# Side-chain swaps in a nanobody against a peroxiredoxin

The target was a peroxiredoxin from Planctomycetota, or possibly one domain of it, and the binder was a nanobody (VHH). All structures and outcomes here were computed predictions, untested by experiment.

Target sequence: MPPVLPDNSRLTPRAEPLAAGEQAPEFTLLDSERQPVSLSQLLERARVVVLSFFPFAFTSVCGKEMTDFTRSRERFAERGAAVVGVSCDSFAALKAWKERDGIAIPLLSDWRRQVCRAYGLWWSELETAGRGTVVVGPGRKVLWASAREPSCALDVEEALAALDAATERR

Starting design: QVQLQESGGGLVQAGGSLRLSCAASGYTDDINIIGWYRQAPGKEREFVAAINTRGRAYYADSVKGRFTISRDNAKNTVYLQMNSLKPEDTAVYYCAAVSRGSTLYDYWGQGTQVTVSS

The two are predicted to dock like this:
């Protein structure tokens, strides 16, 4: 039986990316193995979730980001952070891409574009997710966020430094 | 490949203290971070505290200043000192660990009950 796509239709699009201190919208998306994954489920198994939105599988900037996250996954894990990628590609495309490029982090399919729009990470000209990283802590509180031009891959050192700074805030 | 065994739960009056222990065995060099989650009846499981291999500790806001996580590397044991306990701290406390090849908590203990009476 084909899987039923999770319903995120209650989410409201926003123009601006989420900022630190806001509450990240709840969502459920299929991963590349067609299993439903929700933000709250991830937070039951990780102190912090790093959501990395990207425009397209199989492209060079997106590939650099996902392979950099893959290479650094133990450094995120030792900080109690789970890393998850999100794009508007089909779950089948994401699966093929993970296999081809050895991407070890979970990839979620925002096929209906509802989550990226609710996170303010929308690239209207190509009707896909914008490039951005949102670090989410307990209670779905945004700890740090970085929206970037589509051509600008995230430096994972910046995300790691943000995780460290967020836990040191007084 | 990693086994986690909690101990030290029980019944305590509000304002009191308990110390939970989590003994790790098996392939313990595979642990990247270890800590505690808790689940109250009818609630989702929530993060409490964790400590990584370098000794850096992380706390949920609701317990910061009252709970202290520590480790004894010689005994492969992690401790959660819980002071100034409140009735809302009543829950099953689970020891949990992230392996080096994962970003999610893959190892879980059986849980120990902590009950804080008013």
């Amino acid at each position: 039986m084909p899987p039923v796509l999770p319903d995120n239709s209650r989410l409201t699009p926003r123009a601006e990316p989420l900022a630190a201190g806001e509450q990240a919208p709840e969502f459920t998306l299929l991963d590349s193995e067609r299993q439903p994954v929700s933000l709250s489920q991830l937070l039951e198994r990780a102190r912090v979730v790093v959501l990395s939105f990207f425009p397209f599988a199989f492209t060079s900037v997106c590939g650099k980001e996902m392979t950099d996250f893959t290479r650094s996954r133990e450094r995120f894990a030792e900080r109690g952070a789970a890393v998850v990628g999100v794009s508007c590609d089909s779950f089948a495309a994401l699966k093929a891409w993970k296999e081809r490029d050895g991407i070890a982090i979970p990839l979620l399919s925002d096929w209906r574009r509802q989550v990226c729009r609710a996170y303010g990470l929308w690239w209207s000209e190509l009707e896909t997710a914008g490039r951005g990283t949102v670090v989410v802590g307990p209670g779905r509180k945004v700890l740090w966020a970085s929206a970037r031009e589509p051509s600008c891959a995230l430096d994972v050192e910046e995300a790691l430094a943000a995780l460290d700074a967020a836990t040191e805030r007084r | 490949q990693v086994q986690l065994q909690e101990s030290g739960g029980g019944l305590v009056q509000a304002g009191g203290s308990l110390r939970l222990s989590c003994a790790a065995s098996g392939y313990t060099d595979d642990i990247n971070i270890i800590g505690w989650y808790r689940q109250a009846p009818g609630k989702e499981r929530e993060f409490v505290a964790a400590i990584n291999t370098r000794g850096r500790a992380y706390y949920a806001d609701s317990v910061k200043g009252r709970f202290t996580i520590s480790r004894d590397n010689a005994k492969n044991t992690v401790y959660l000192q819980m002071n100034s306990l409140k009735p809302e701290d009543t829950a099953v406390y689970y020891c949990a660990a992230v392996s080096r090849g994962s970003t999610l908590y893959d190892y879980w203990g059986q849980g120990t009950q902590v009950t804080v009476s008013s």

Residues are numbered sequentially along each chain, not by an antibody scheme.

The starting design sat across target helices and the adjoining loops and strand. In CDR1, binder N32 and I33 lay against target E74, A77, E78 and G80. In CDR2, binder N52 and R54 met target E78, binder R56 paired with target D164 and E168, and binder Y58 rested against target R47, R79 and T167. In CDR3, binder R100 paired with target E74, while binder T103 to D106 ran past target R73, A82, R45 and A46. The nanobody's framework also took part, with Y37 and F47 reaching the target stretch from E44 to R47.

Candidate 1. The N32V variant was predicted to perform better against the target than the starting design. The CDR1 asparagine had hydrogen-bonded to the backbone of target E74 and touched A77 and E78. Valine gave up that bond and nestled against all three, suggesting that this helix face, with its alanine and the carbon stems of its glutamates, suited a small nonpolar group. The swap was kept.

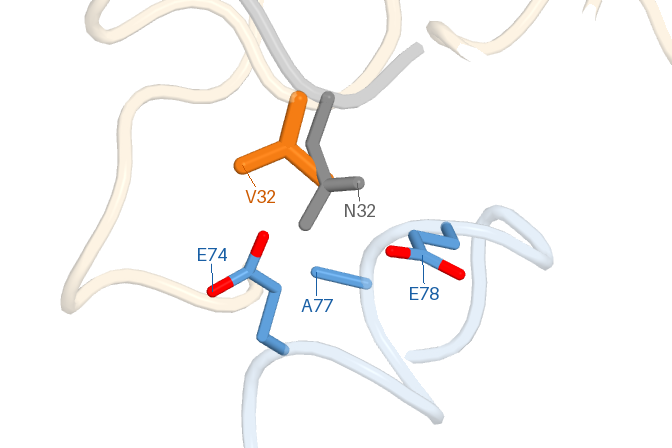
N32V beside target E74, A77 and E78, with the old side chain gray, the new one orange and target residues blue. Only one of the repeated predictions is pictured each time, with dashes for its possible hydrogen bonds; the text counts only contacts that most of the models share.

Candidate 2. Given L104Y, the binder was expected to bind far worse than the best design so far. The CDR3 leucine had lain against target L42, R45 and A82, whereas the tyrosine variant could not be placed reliably. A large ring with a polar tip may have been too much for this mostly nonpolar patch. Leucine stayed.

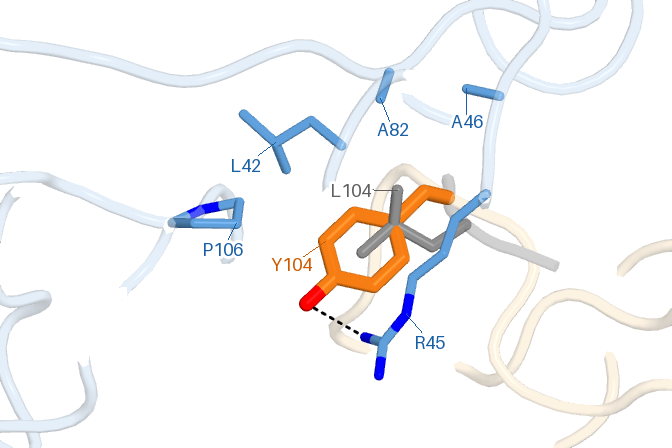
L104Y with target L42, R45, A46, A82 and P106.

Candidate 3. The swap N52S was made in CDR2, and the predicted outcome for binding was an improvement. Serine lost asparagine's hydrogen bond to the backbone of target E78 but still touched that residue. Binder R54 now also leaned on target E78, and binder R56 traded a salt bridge with target E168 for one with D164. The shorter side chain perhaps let its neighbours settle more comfortably. N52S was carried forward with N32V.

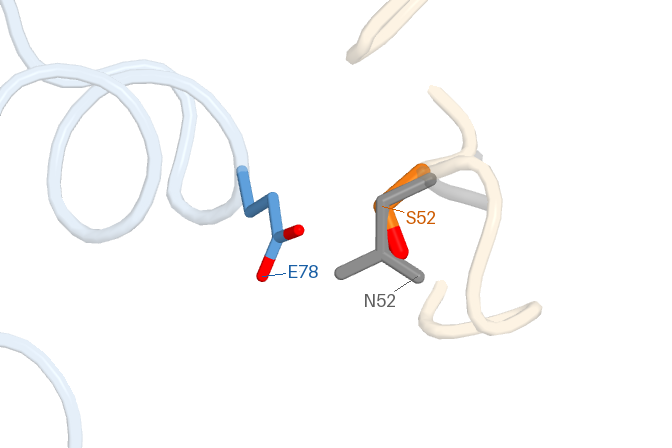
N52S next to target E78.

Candidate 4. In the prediction, the L104V variant performed far worse than the best design so far. Leucine's contacts with target L42, R45 and A82 gave way to an uncertain binding position. Valine is nonpolar but shorter, and branches nearer the backbone. Together with the tyrosine result, this suggested that the patch needed leucine's particular reach and shape, and the swap was dropped.

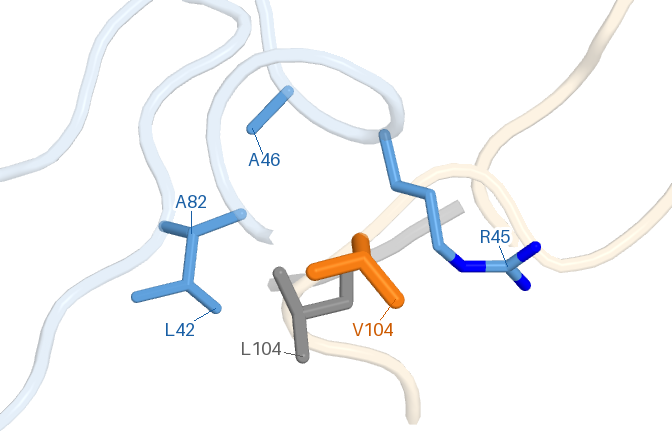
L104V with target L42, R45, A46 and A82.

Candidate 5. With R56Y, the binder was predicted to bind much more weakly. The CDR2 arginine had formed a salt bridge with target D164, and no trustworthy complex emerged with tyrosine. A neutral ring probably could not replace a long, positive side chain beside this acidic helix. Arginine was retained.

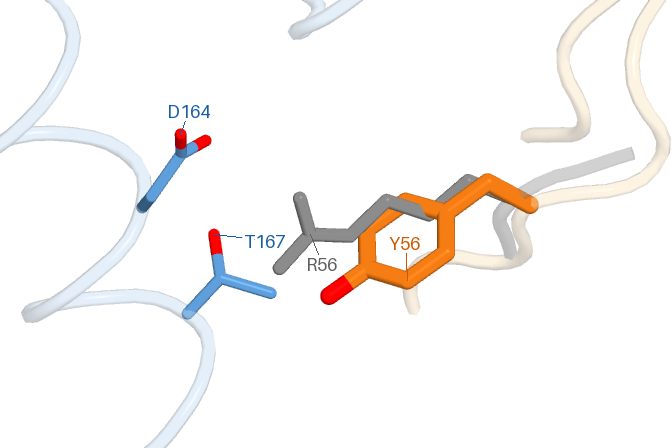
R56Y laid onto the earlier design's pose, near target D164 and T167.

Candidate 6. R100Y was introduced in CDR3, and the computed result was a steep decline in binding. Arginine had both lain along target E74 and paired with its charge, while the variant found no well-defined placement. Here too, an acidic target residue seemed to call for a positive partner. The swap was discarded.

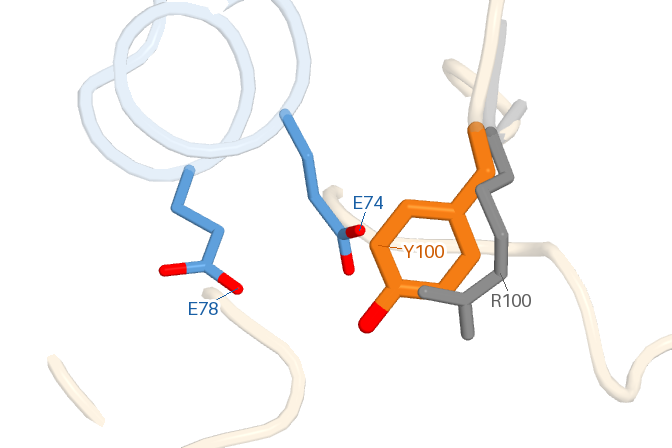
R100Y superimposed on the earlier design's pose, with target E74 and E78.

Candidate 7. Against the target, the Y105E variant was modelled to fare far worse than the best design so far. The CDR3 tyrosine had rested on target R45 and A46, with a hydrogen bond between its backbone and that of R45. Glutamate held no lasting contact, and the nanobody sat differently. Despite the nearby target arginines, a negative charge apparently could not stand in for the ring's packing. The swap was not kept.

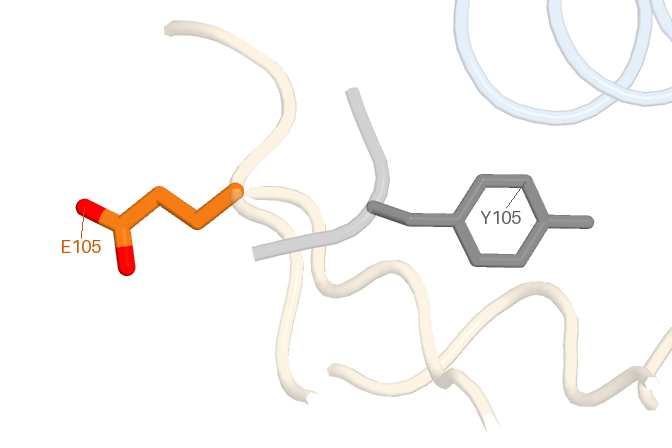
Y105E with the old binder laid onto the new pose and no target residue close enough to draw.

Candidate 8. A binder carrying Y105P was expected to bind far worse. Where tyrosine had engaged target R45 and A46, proline left the complex unresolved. Proline has neither an aromatic ring nor a backbone NH, and it restricts the chain's shape, so it may have upset both the packing and the backbone pairing with target R45. It was set aside.

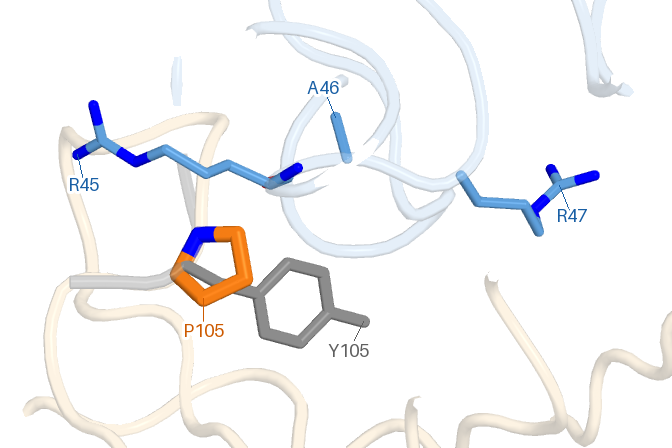
Y105P placed on the earlier design's pose, beside target R45, A46 and R47.

Candidate 9. The swap G101P was made in CDR3, and predicted binding fell sharply. The glycine backbone had hydrogen-bonded to target R73, but the proline variant had no dependable fit. Glycine allows backbone angles that proline forbids, and the loop may have needed them. Glycine stayed.

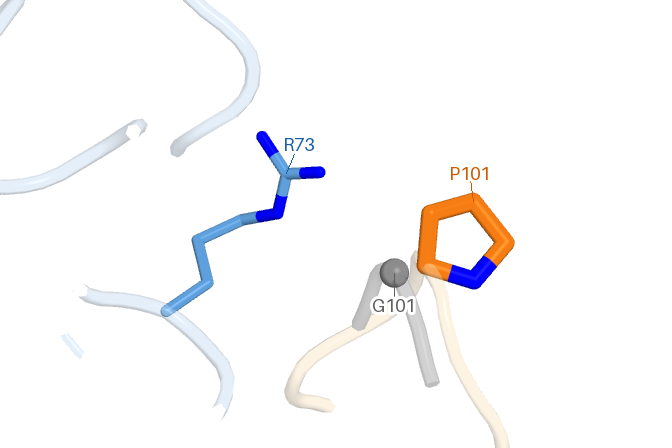
G101P laid onto the earlier design's pose, near target R73.

Candidate 10. The V32Y variant was predicted to perform far worse than the best design so far. Like valine, tyrosine touched target E74, A77 and E78, and it even added a hydrogen bond to E74. The contacts therefore did not explain the loss, although the ring may have been awkwardly bulky against the helix. Valine was retained.

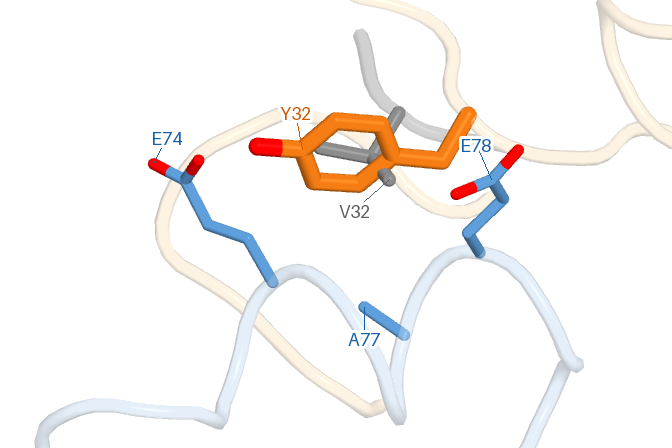
V32Y with target E74, A77 and E78.

Candidate 11. Given S99L, the binder was expected to bind the target better. Neither serine nor leucine at this CDR3 position touched the target consistently, so no direct contact accounted for the gain. One possibility was that leucine helped support the loop from within. S99L joined N32V+N52S.

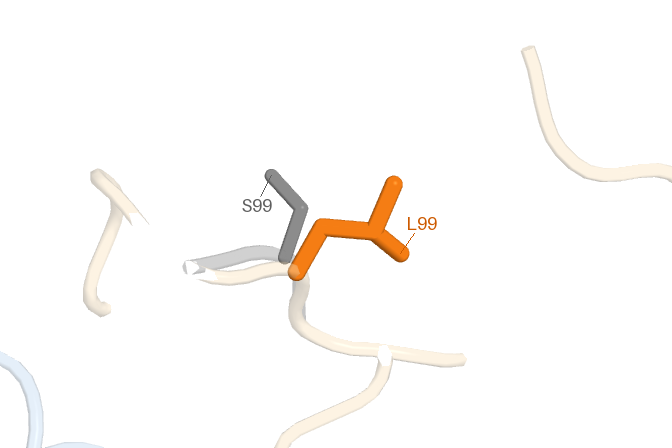
S99L, with no target residue near enough to be shown.

Candidate 12. Y58L was introduced in CDR2, and the modelled outcome was a large decline in binding. Tyrosine had spanned target R47, R79 and T167 and hydrogen-bonded to the backbone of E78. With leucine, the nanobody's position became uncertain. Flat rings lie well against arginines, and leucine offered neither the ring nor the hydroxyl, so either loss could have mattered. Tyrosine stayed.

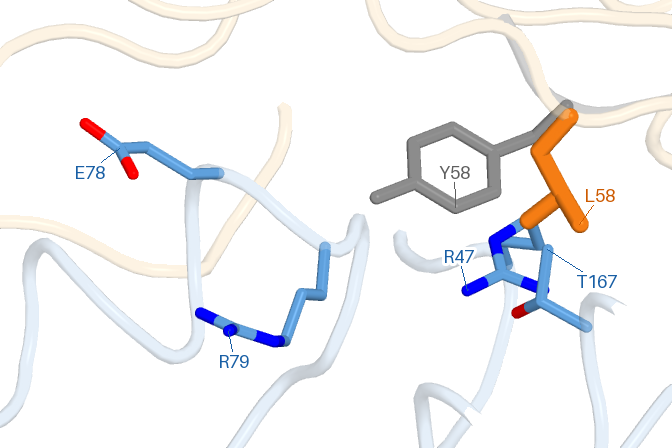
Y58L superimposed on the earlier design's pose, with target R47, E78, R79 and T167.

Candidate 13. By prediction, the G101R variant did far worse than the best design so far. Glycine only grazed target R73 in that design, and the arginine variant yielded no reliable arrangement. Repulsion from target R73 may have contributed, but the proline result suggested that losing glycine's small size or flexibility was costly in itself. The swap was dropped.

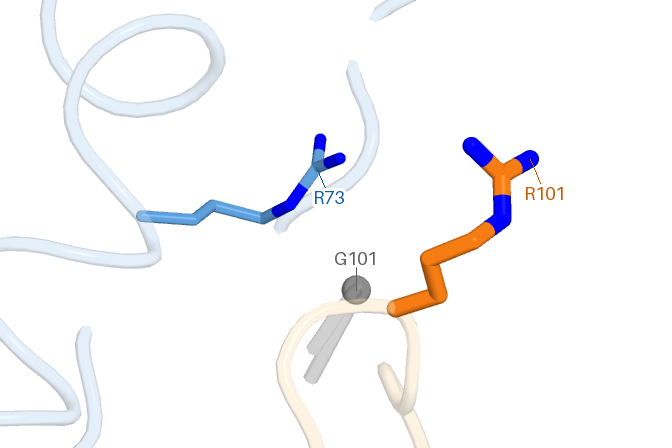
G101R placed on the earlier design's pose, beside target R73.

Candidate 14. With Y105F, the binder was predicted to bind far better. Phenylalanine preserved tyrosine's backbone hydrogen bond with target R45 and its packing against R45 and A46. Elsewhere, binder framework residue K64 gained a hydrogen bond to the backbone of target R170. The site appeared to favor a ring without a hydroxyl, which can be costly to bury, though the unchanged local contacts left the size of the gain unexplained. Y105F was added to N32V+N52S+S99L.

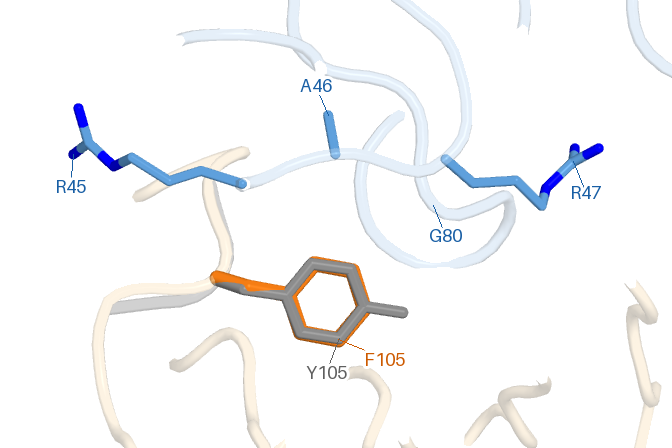
Y105F with target R45, A46, R47 and G80.

Candidate 15. The swap G101Q was made, and computed binding declined. Glutamine, like glycine, only brushed target R73. Binder L104 gained contact with target L42, but binder R56 came close to the like charge of target R79. Since even a neutral, flexible side chain did worse, the loop probably preferred none here. Glycine was kept.

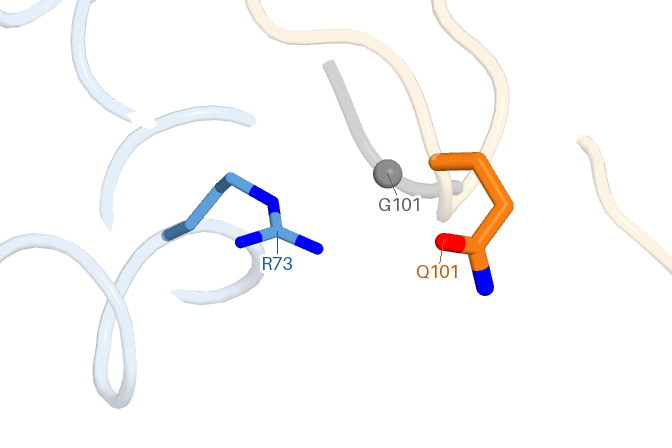
G101Q next to target R73.

Candidate 16. Against the target, the V32T variant was predicted to perform worse than the best design so far. Threonine kept valine's contacts with target A77 and E78 but lost the one with E74. It resembles valine in shape, with a hydroxyl replacing a methyl, so the comparison suggested that nonpolar character mattered as well as size. Valine stayed.

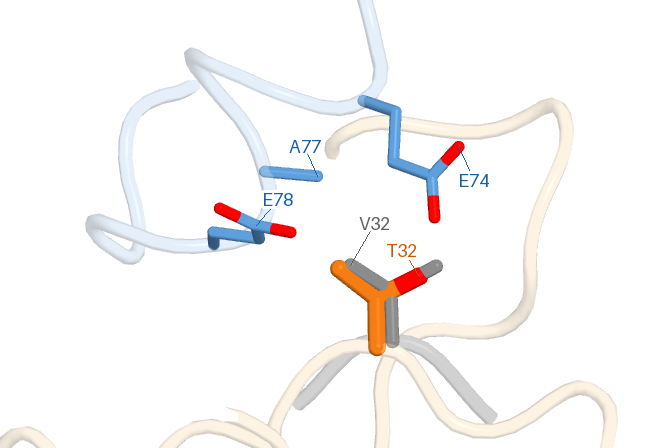
V32T with target E74, A77 and E78.

The best design overall was candidate 14, carrying N32V+N52S+S99L+Y105F. It was predicted to bind far better than the starting design, and its interface was modelled with confidence.

Final design: QVQLQESGGGLVQAGGSLRLSCAASGYTDDIVIIGWYRQAPGKEREFVAAISTRGRAYYADSVKGRFTISRDNAKNTVYLQMNSLKPEDTAVYYCAAVLRGSTLFDYWGQGTQVTVSS

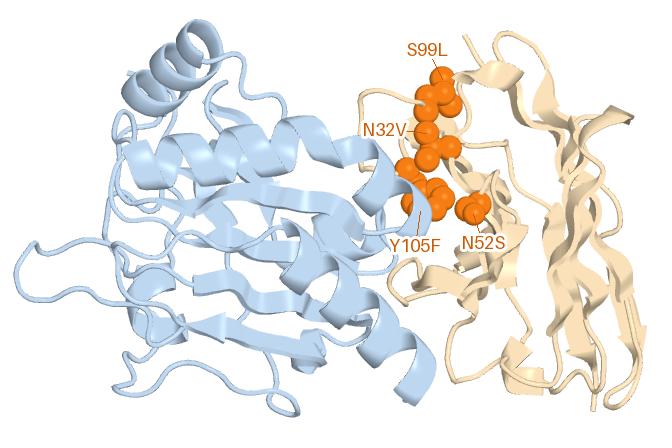
The whole final complex, with the target pale blue, the binder pale orange and the side chains that differ from the start as orange spheres.

For this target, the predictions favored closely fitted nonpolar side chains amid complementary charges. On the binder, that meant a compact valine at 32 against the target helix bearing E74, A77 and E78, leucine at 104 beside target R45 and A82, and phenylalanine at 105 with its backbone paired to target R45. It also meant tyrosine at 58 against target R47 and R79, and arginines at 56 and 100 facing target D164 and E168, and E74, respectively. Binder R54, D61 and D106 formed further salt bridges with target E78, R170 and R45, though none of those positions was varied. In supporting roles, the binder did best with serine at 52, leucine at 99 and glycine at 101.

The predictions argued against trading binder R56 or R100 for tyrosine, putting bulky or polar groups at 32, resizing leucine 104, removing the aromatic ring at 58 or 105, or replacing glycine 101. They also cautioned against judging a swap by hydrogen bonds alone, since N32V and N52S each gave one up and improved predicted binding, while V32Y gained one and greatly weakened it.